The target is a peptidase C39-like domain-containing protein from Pedobacter.

Target sequence: MNASFSVFRYMLILVALTVTSQKLSAQQKSILETVDKHQQIYPSSCIPSSIEMILKYNNKVGVNYFNLQHGWKNRNDGSFDNFDGKTINGLKFRHQFQNKRGVGFPLDELYKTISDELANRRKVVISLVSGQGMWHIWVIDGKTESGDFIAYSRDFNNGYTMAVSDVKKRVKAMQGTDIITYSSSKK

Starting minibinder sequence: QSFPLNRSDFSLESQVSIPELEIEIAEKKGASGKELKRLKKMLKKAEKRYIKKYGKKEFKKKFQ

The predicted pose of the binder on its target:
Amino acid sequence: MNASFSVFRYMLILVALTVTSQKLSAQQKSILETVDKHQQIYPSSCIPSSIEMILKYNNKVGVNYFNLQHGWKNRNDGSFDNFDGKTINGLKFRHQFQNKRGVGFPLDELYKTISDELANRRKVVISLVSGQGMWHIWVIDGKTESGDFIAYSRDFNNGYTMAVSDVKKRVKAMQGTDIITYSSSKK
Amino acid sequence: QSFPLNRSDFSLESQVSIPELEIEIAEKKGASGKELKRLKKMLKKAEKRYIKKYGKKEFKKKFQ
């Protein structure tokens, strides 16, 4: 019968799993390793929640740290300016690419900045359209094979990790977006 | 976890491009006909706004 065909299909599955595993191991440390207990705990606290993910990834706070979200609660403010210039647990945050959206937006500079941060083992907070007329806030974790980025967020009610891998497509449709980056603050 | 988009935060070009992308994503995910119909209505309204401001010739040049 088709025993050799079945073995061939089984071998293709094994190769695909191996390739996927090798791609993950070739990337820098994933933020997913440190946020499995992280959750957005208020309906409108996605920005401080994303900052907490950064702090957890950098081992600046414990896995049960939600202090930024508790100080925010349900404040309805979608601006990254709330964290611009702030030093929190040894990291200094900056709001970048506040340029007006449109044909003049410096897309290549945005993408290079994100790539440079990732090359230095830092993650990037980004605002993206997410469907149904809504924004989401995401943490960019790495590059994809196609030269795009992969980004994660933690779902509000369930704590599930949500993922997007078409970040550049979304930014292009928006004609720009802003980000939060960070650096180590020695003090 | 999500904030409503404000249309005034986006160019008329983006008001067309965003629902175009959202339809593409929804089709790949096998979204319901109801969800796709709603997105296509949003796209049609965005196209009308673009055409009203820039004309049909500019719309075809940009999006076709």

The structures and binding effects described here, however plausible, are computed rather than measured.

If you make N6→D in this binder, predicted binding to the target stays about where it was. Neither asparagine nor aspartate at this loop position keeps a contact with the target, so the new charge probably has little to act on. The starting design remains the parent, the best design so far and the one that receives the next edit.

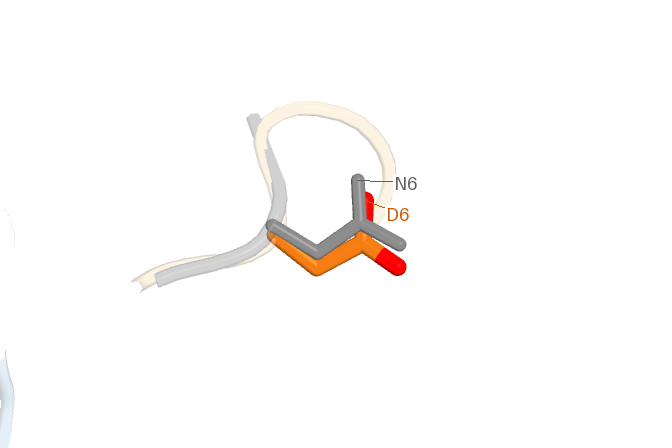
N6→D, with the old side chain in gray and the new in orange; target residues, blue in close-ups, are too distant to appear here. The close-ups each come from a single predicted structure, whose polar contacts are dashed; the discussion ignores those that don't recur across predictions.

Against the parent, the E13→D + I25→V candidate loses on predicted affinity and is set aside. Both edits shorten side chains in the binder's first helix. E13 lies against target Q175 and hydrogen-bonds to it, whereas D13 only grazes it; position 25 is marginal before and after. The salt bridge from binder E24 to target K169 also disappears. Lost reach is a plausible cause, though the two edits cannot be separated.

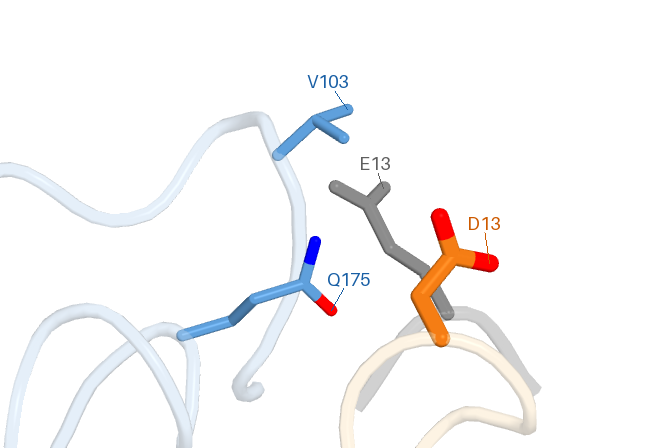
E13→D beside target V103 and Q175.

If S17→I is applied to the binder, binding is expected to fall sharply. In the parent, this small helix residue rests against target A173. The candidate cannot be placed reliably on the target, which suggests that a bulky, branched side chain does not fit where the helix passes so close.

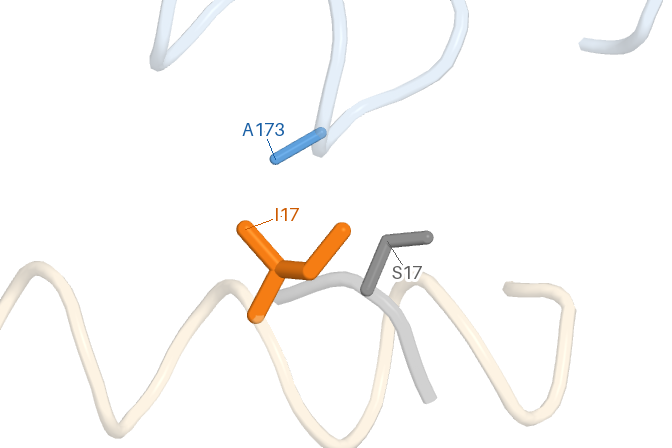
S17→I beside target A173.

Make L5→S + S14→F, and predicted binding drops steeply. The parent's L5, in the N-terminal loop, nestles among target V129, G133, M134 and W135. Its S14, in the helix, hydrogen-bonds to target Q175 and the backbone of A173 and M174. The candidate has no dependable bound structure, and either removing a hydrophobic contact or crowding a polar site could be responsible.

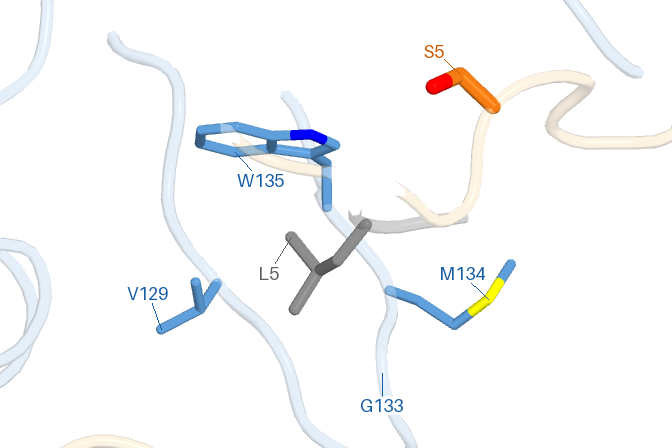
L5→S, laid onto the parent's pose, with target V129, G133, M134 and W135.

Against the parent, the S11→T candidate wins on predicted affinity. Serine and threonine both hydrogen-bond to target Q175 from the loop just before the helix, so the contacts do not explain the gain. Threonine's extra methyl group may steady the loop while preserving the hydroxyl. This candidate becomes the parent.

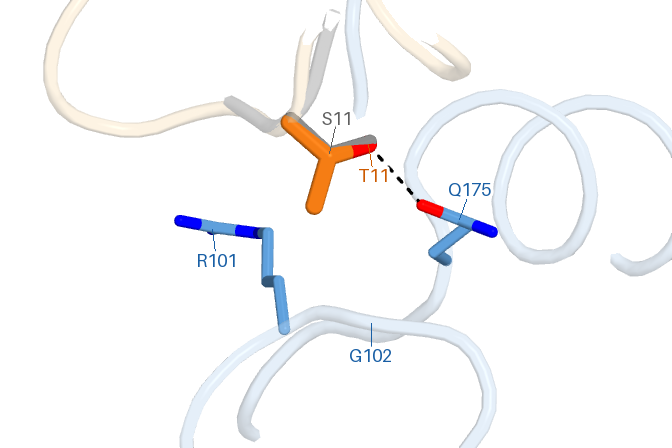
S11→T with target R101, G102 and Q175.

If L5→P is applied to the new parent, computed binding goes down. Proline still touches target G133, M134 and W135, but gives up leucine's contact with V129 and its backbone hydrogen bond with G133. Proline has no amide hydrogen to donate and a shorter reach, which probably accounts for both losses.

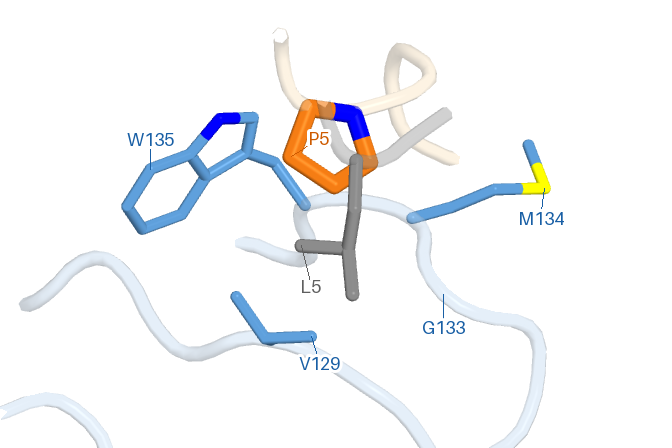
L5→P among target V129, G133, M134 and W135.

If you make F10→R, predicted binding goes down a long way. The phenyl ring of this loop residue lies against target R101 and M174, while arginine finds no lasting partner. Binder S14 also loses its hydrogen bonds to target A173, M174 and Q175. A positive charge likely suits neither the nonpolar methionine nor the neighboring arginine of the target.

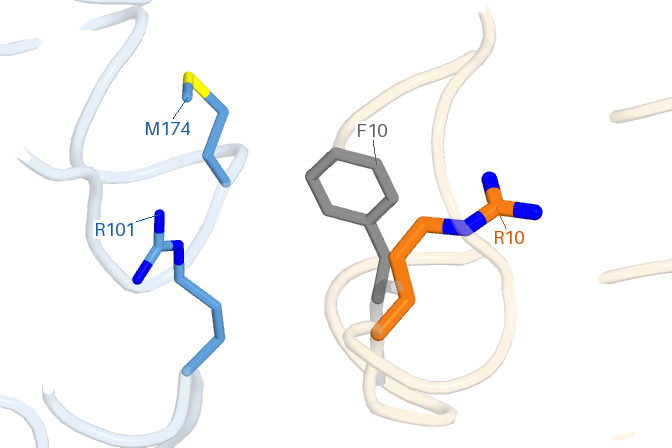
F10→R with target R101 and M174.

Against the parent, the L21→V candidate roughly ties on predicted affinity. From the helix, valine meets the same target residues as leucine, K169, R170 and A173. Binder E22 gains a salt bridge with target R170, and binder I25 reaches target D166, without net benefit. The site appears to accept a smaller hydrophobic residue, but the parent keeps L21.

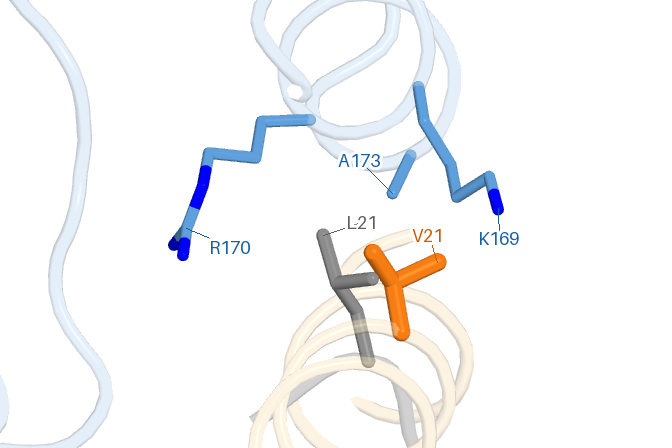
L21→V with target K169, R170 and A173.

If S17→A is applied, binding is expected to stay about flat, and the edit is not carried forward. Alanine sits against target A173 as serine does, and new polar contacts elsewhere, including one from binder R38 to the backbone of target G131, bring no overall advantage. Read alongside S17→I, this suggests that small size matters more here than the hydroxyl.

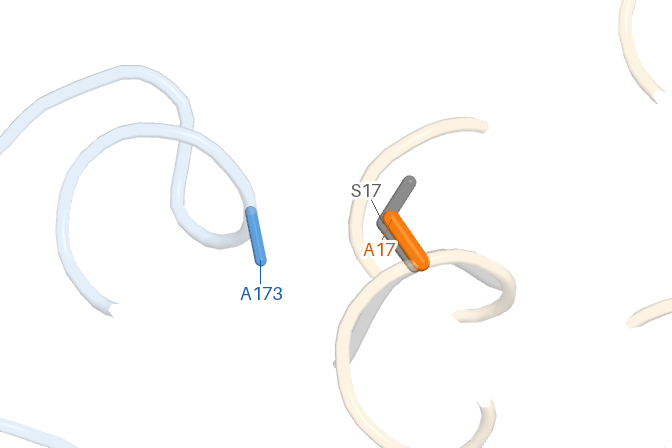
S17→A beside target A173.

If you make P4→I + T11→Y, modelled binding falls far below the parent's. In the parent's loop, P4 leans on target M134 and T11 hydrogen-bonds to target Q175. No trustworthy complex emerges for the candidate. Losing proline's rigidity could loosen the loop, and tyrosine could be too large for threonine's place, but neither effect is isolated.

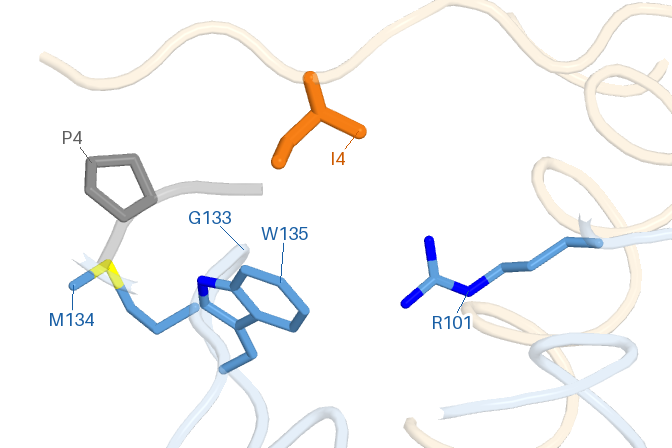
P4→I, laid onto the parent's pose, with target R101, G133, M134 and W135.

Against the parent, the D9→V + L21→D candidate loses heavily on predicted affinity. The parent's loop residue D9 makes a backbone hydrogen bond to target R101, and its L21 covers target K169, R170 and A173. The candidate's position on the target is uncertain. Aspartate might seem a match for the basic pair, but leucine probably uses their hydrocarbon stems; the edit at position 9 may also contribute.

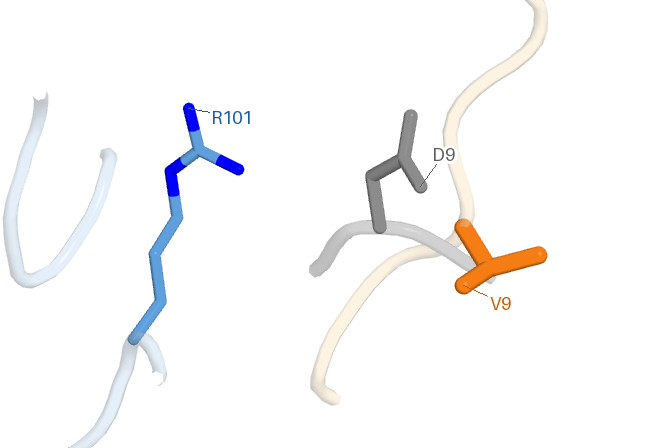
D9→V, laid onto the parent's pose, with target R101.

If L5→M + F10→L is applied, predicted binding goes down. Methionine preserves the contacts of position 5, including the backbone hydrogen bond with target G133. Leucine at position 10 touches target V129 in place of R101 and M174. The larger contact change thus follows the loss of the ring, although the paired edits leave the cause open.

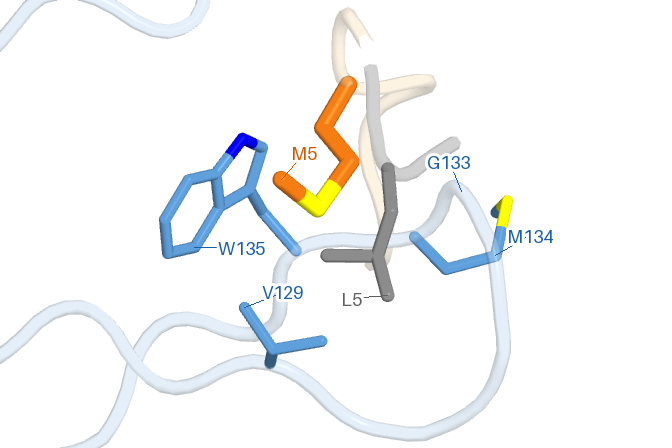
L5→M among target V129, G133, M134 and W135.

Make S14→M, and computed binding weakens greatly. Serine fits against target M174 while hydrogen-bonding along the A173 to Q175 stretch; with methionine, no convincing bound arrangement is found. The longer side chain has no hydroxyl and probably lacks room, a reading consistent with the earlier candidate carrying S14→F.

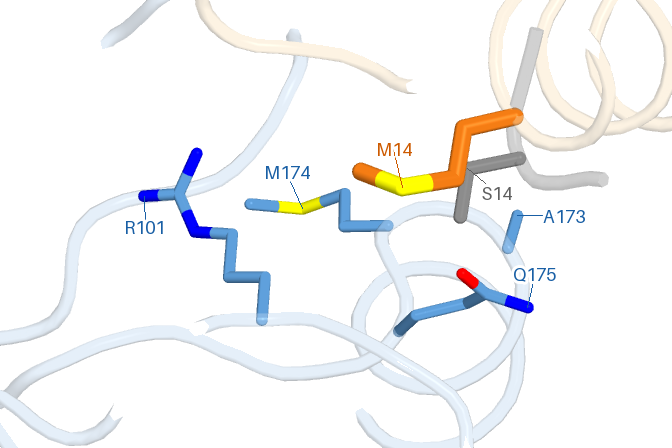
S14→M with target R101, A173, M174 and Q175.

Against the parent, the L5→F + E13→Q candidate is about level on predicted affinity and is not kept. Phenylalanine retains leucine's contacts with target V129, G133, M134 and W135. Glutamine, as long as glutamate, still touches and hydrogen-bonds to target Q175. Position 13 may therefore depend more on reach than on charge.

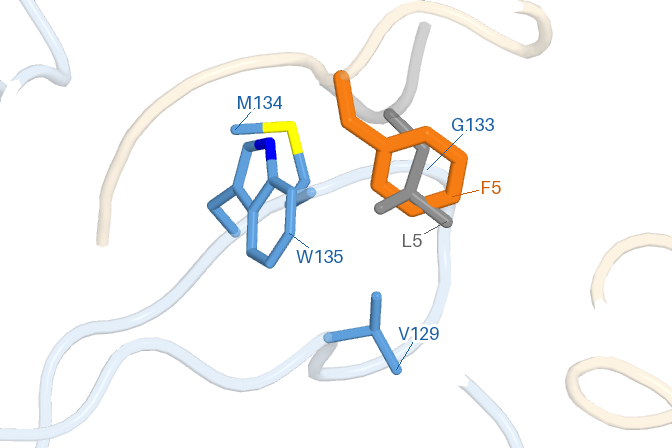
L5→F among target V129, G133, M134 and W135.

If F10→V is applied, binding is predicted to drop severely. Valine merely brushes target W135 and abandons the ring's contacts with target R101 and M174. The backbone hydrogen bond from binder D9 to target R101 goes too. Hydrophobicity alone seems insufficient at position 10, where a broad side chain may be needed to span the site.

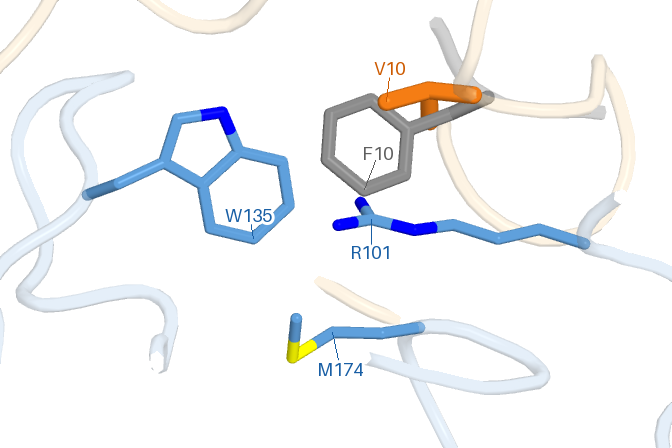
F10→V with target R101, W135 and M174.

If you make L5→F + R7→Y, predicted binding goes up. F5 keeps leucine's contacts. Further along the loop, R7 has no stable partner, but Y7 lies against target G133 and hydrogen-bonds to its backbone, which glycine leaves accessible. Binder E22 gains hydrogen bonds to the backbone of target Q132 and G133, while a few contacts lapse, including that of binder I18 with target V129. The tyrosine offers a plausible explanation, but neither edit is tested alone. Both join T11 in the new parent.

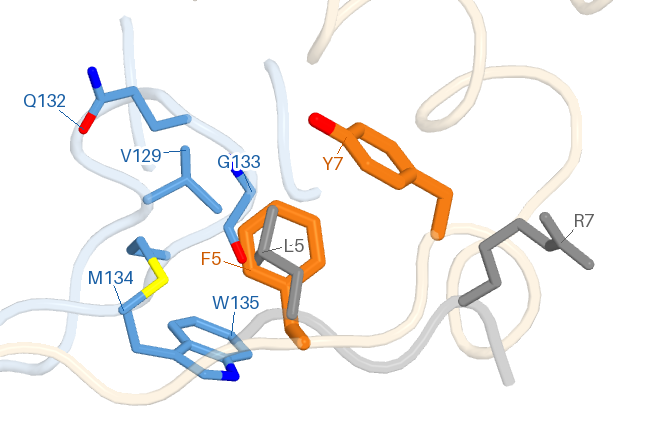
L5→F + R7→Y with target V129, Q132, G133, M134 and W135.

Against this parent, the Y7→D + F10→Y candidate loses by a wide margin on predicted affinity. D7 lets go of target G133. Y10 hydrogen-bonds to target R101 and touches V129 and M174, but no longer lies against R101 and W135 as phenylalanine does. Binder S14 loses its hydrogen bonds, as it does with F10→R, so the added hydroxyl may disturb the helix's seating. Either edit could contribute to the loss.

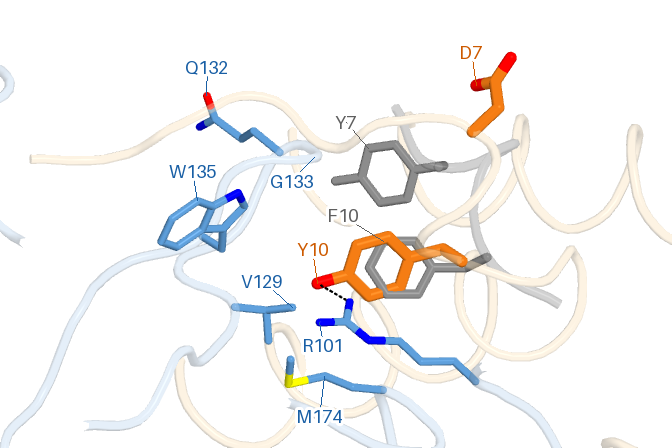
Y7→D + F10→Y with target R101, V129, G133, W135 and M174.

If E13→G + S17→D is applied, binding is expected to go down. Glycine forfeits glutamate's contacts with target Q175 and may loosen the helix. D17 still meets target A173, but binder S14 and I18 no longer press against target M174. The helix seems to sit less snugly, with each edit's share unresolved.

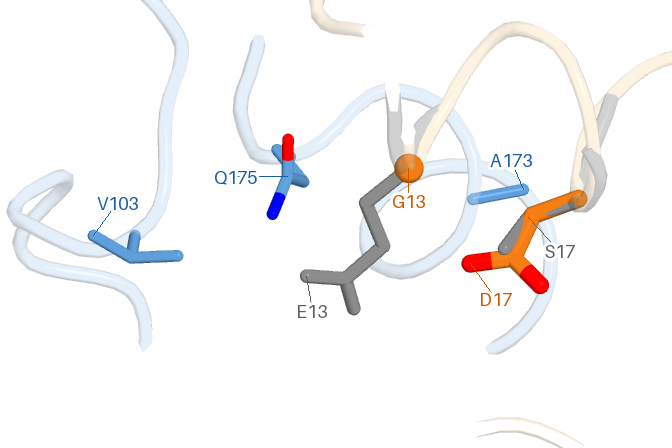
E13→G + S17→D with target V103, A173 and Q175.

The best design overall carries L5→F + R7→Y + S11→T. It is predicted to bind far better than the starting design, and its interface is modelled with confidence.

Final sequence: QSFPFNYSDFTLESQVSIPELEIEIAEKKGASGKELKRLKKMLKKAEKRYIKKYGKKEFKKKFQ

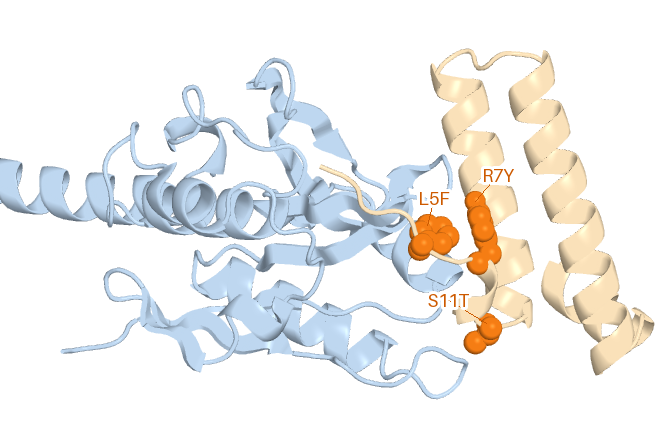
The whole final complex, with the target in pale blue, the binder in pale orange and the side chains that differ from the start as orange spheres.

The predictions favor a binder that lays its N-terminal loop along target G133 to W135 and its first helix along target K169 to Q175. In the loop, binder F3, never edited, and F5 combine hydrophobic contact with backbone hydrogen bonds to target W135 and G133, respectively. Position 5 appears to accept leucine or phenylalanine, and the best design pairs phenylalanine with Y7 against target G133. Position 10 favors phenylalanine, spanning target R101, W135 and M174, and position 11 favors threonine over serine beside target Q175.

In the helix, the predictions favor a long hydrogen-bonding side chain at 13, serine at 14, serine or alanine at 17, and an aliphatic residue at 21. They argue against proline at 5, arginine or valine at 10, and bulk at 14 or 17. Shortening residue 13, placing aspartate at 21, and using leucine or tyrosine at 10 also look unfavorable, though that evidence comes only from paired edits.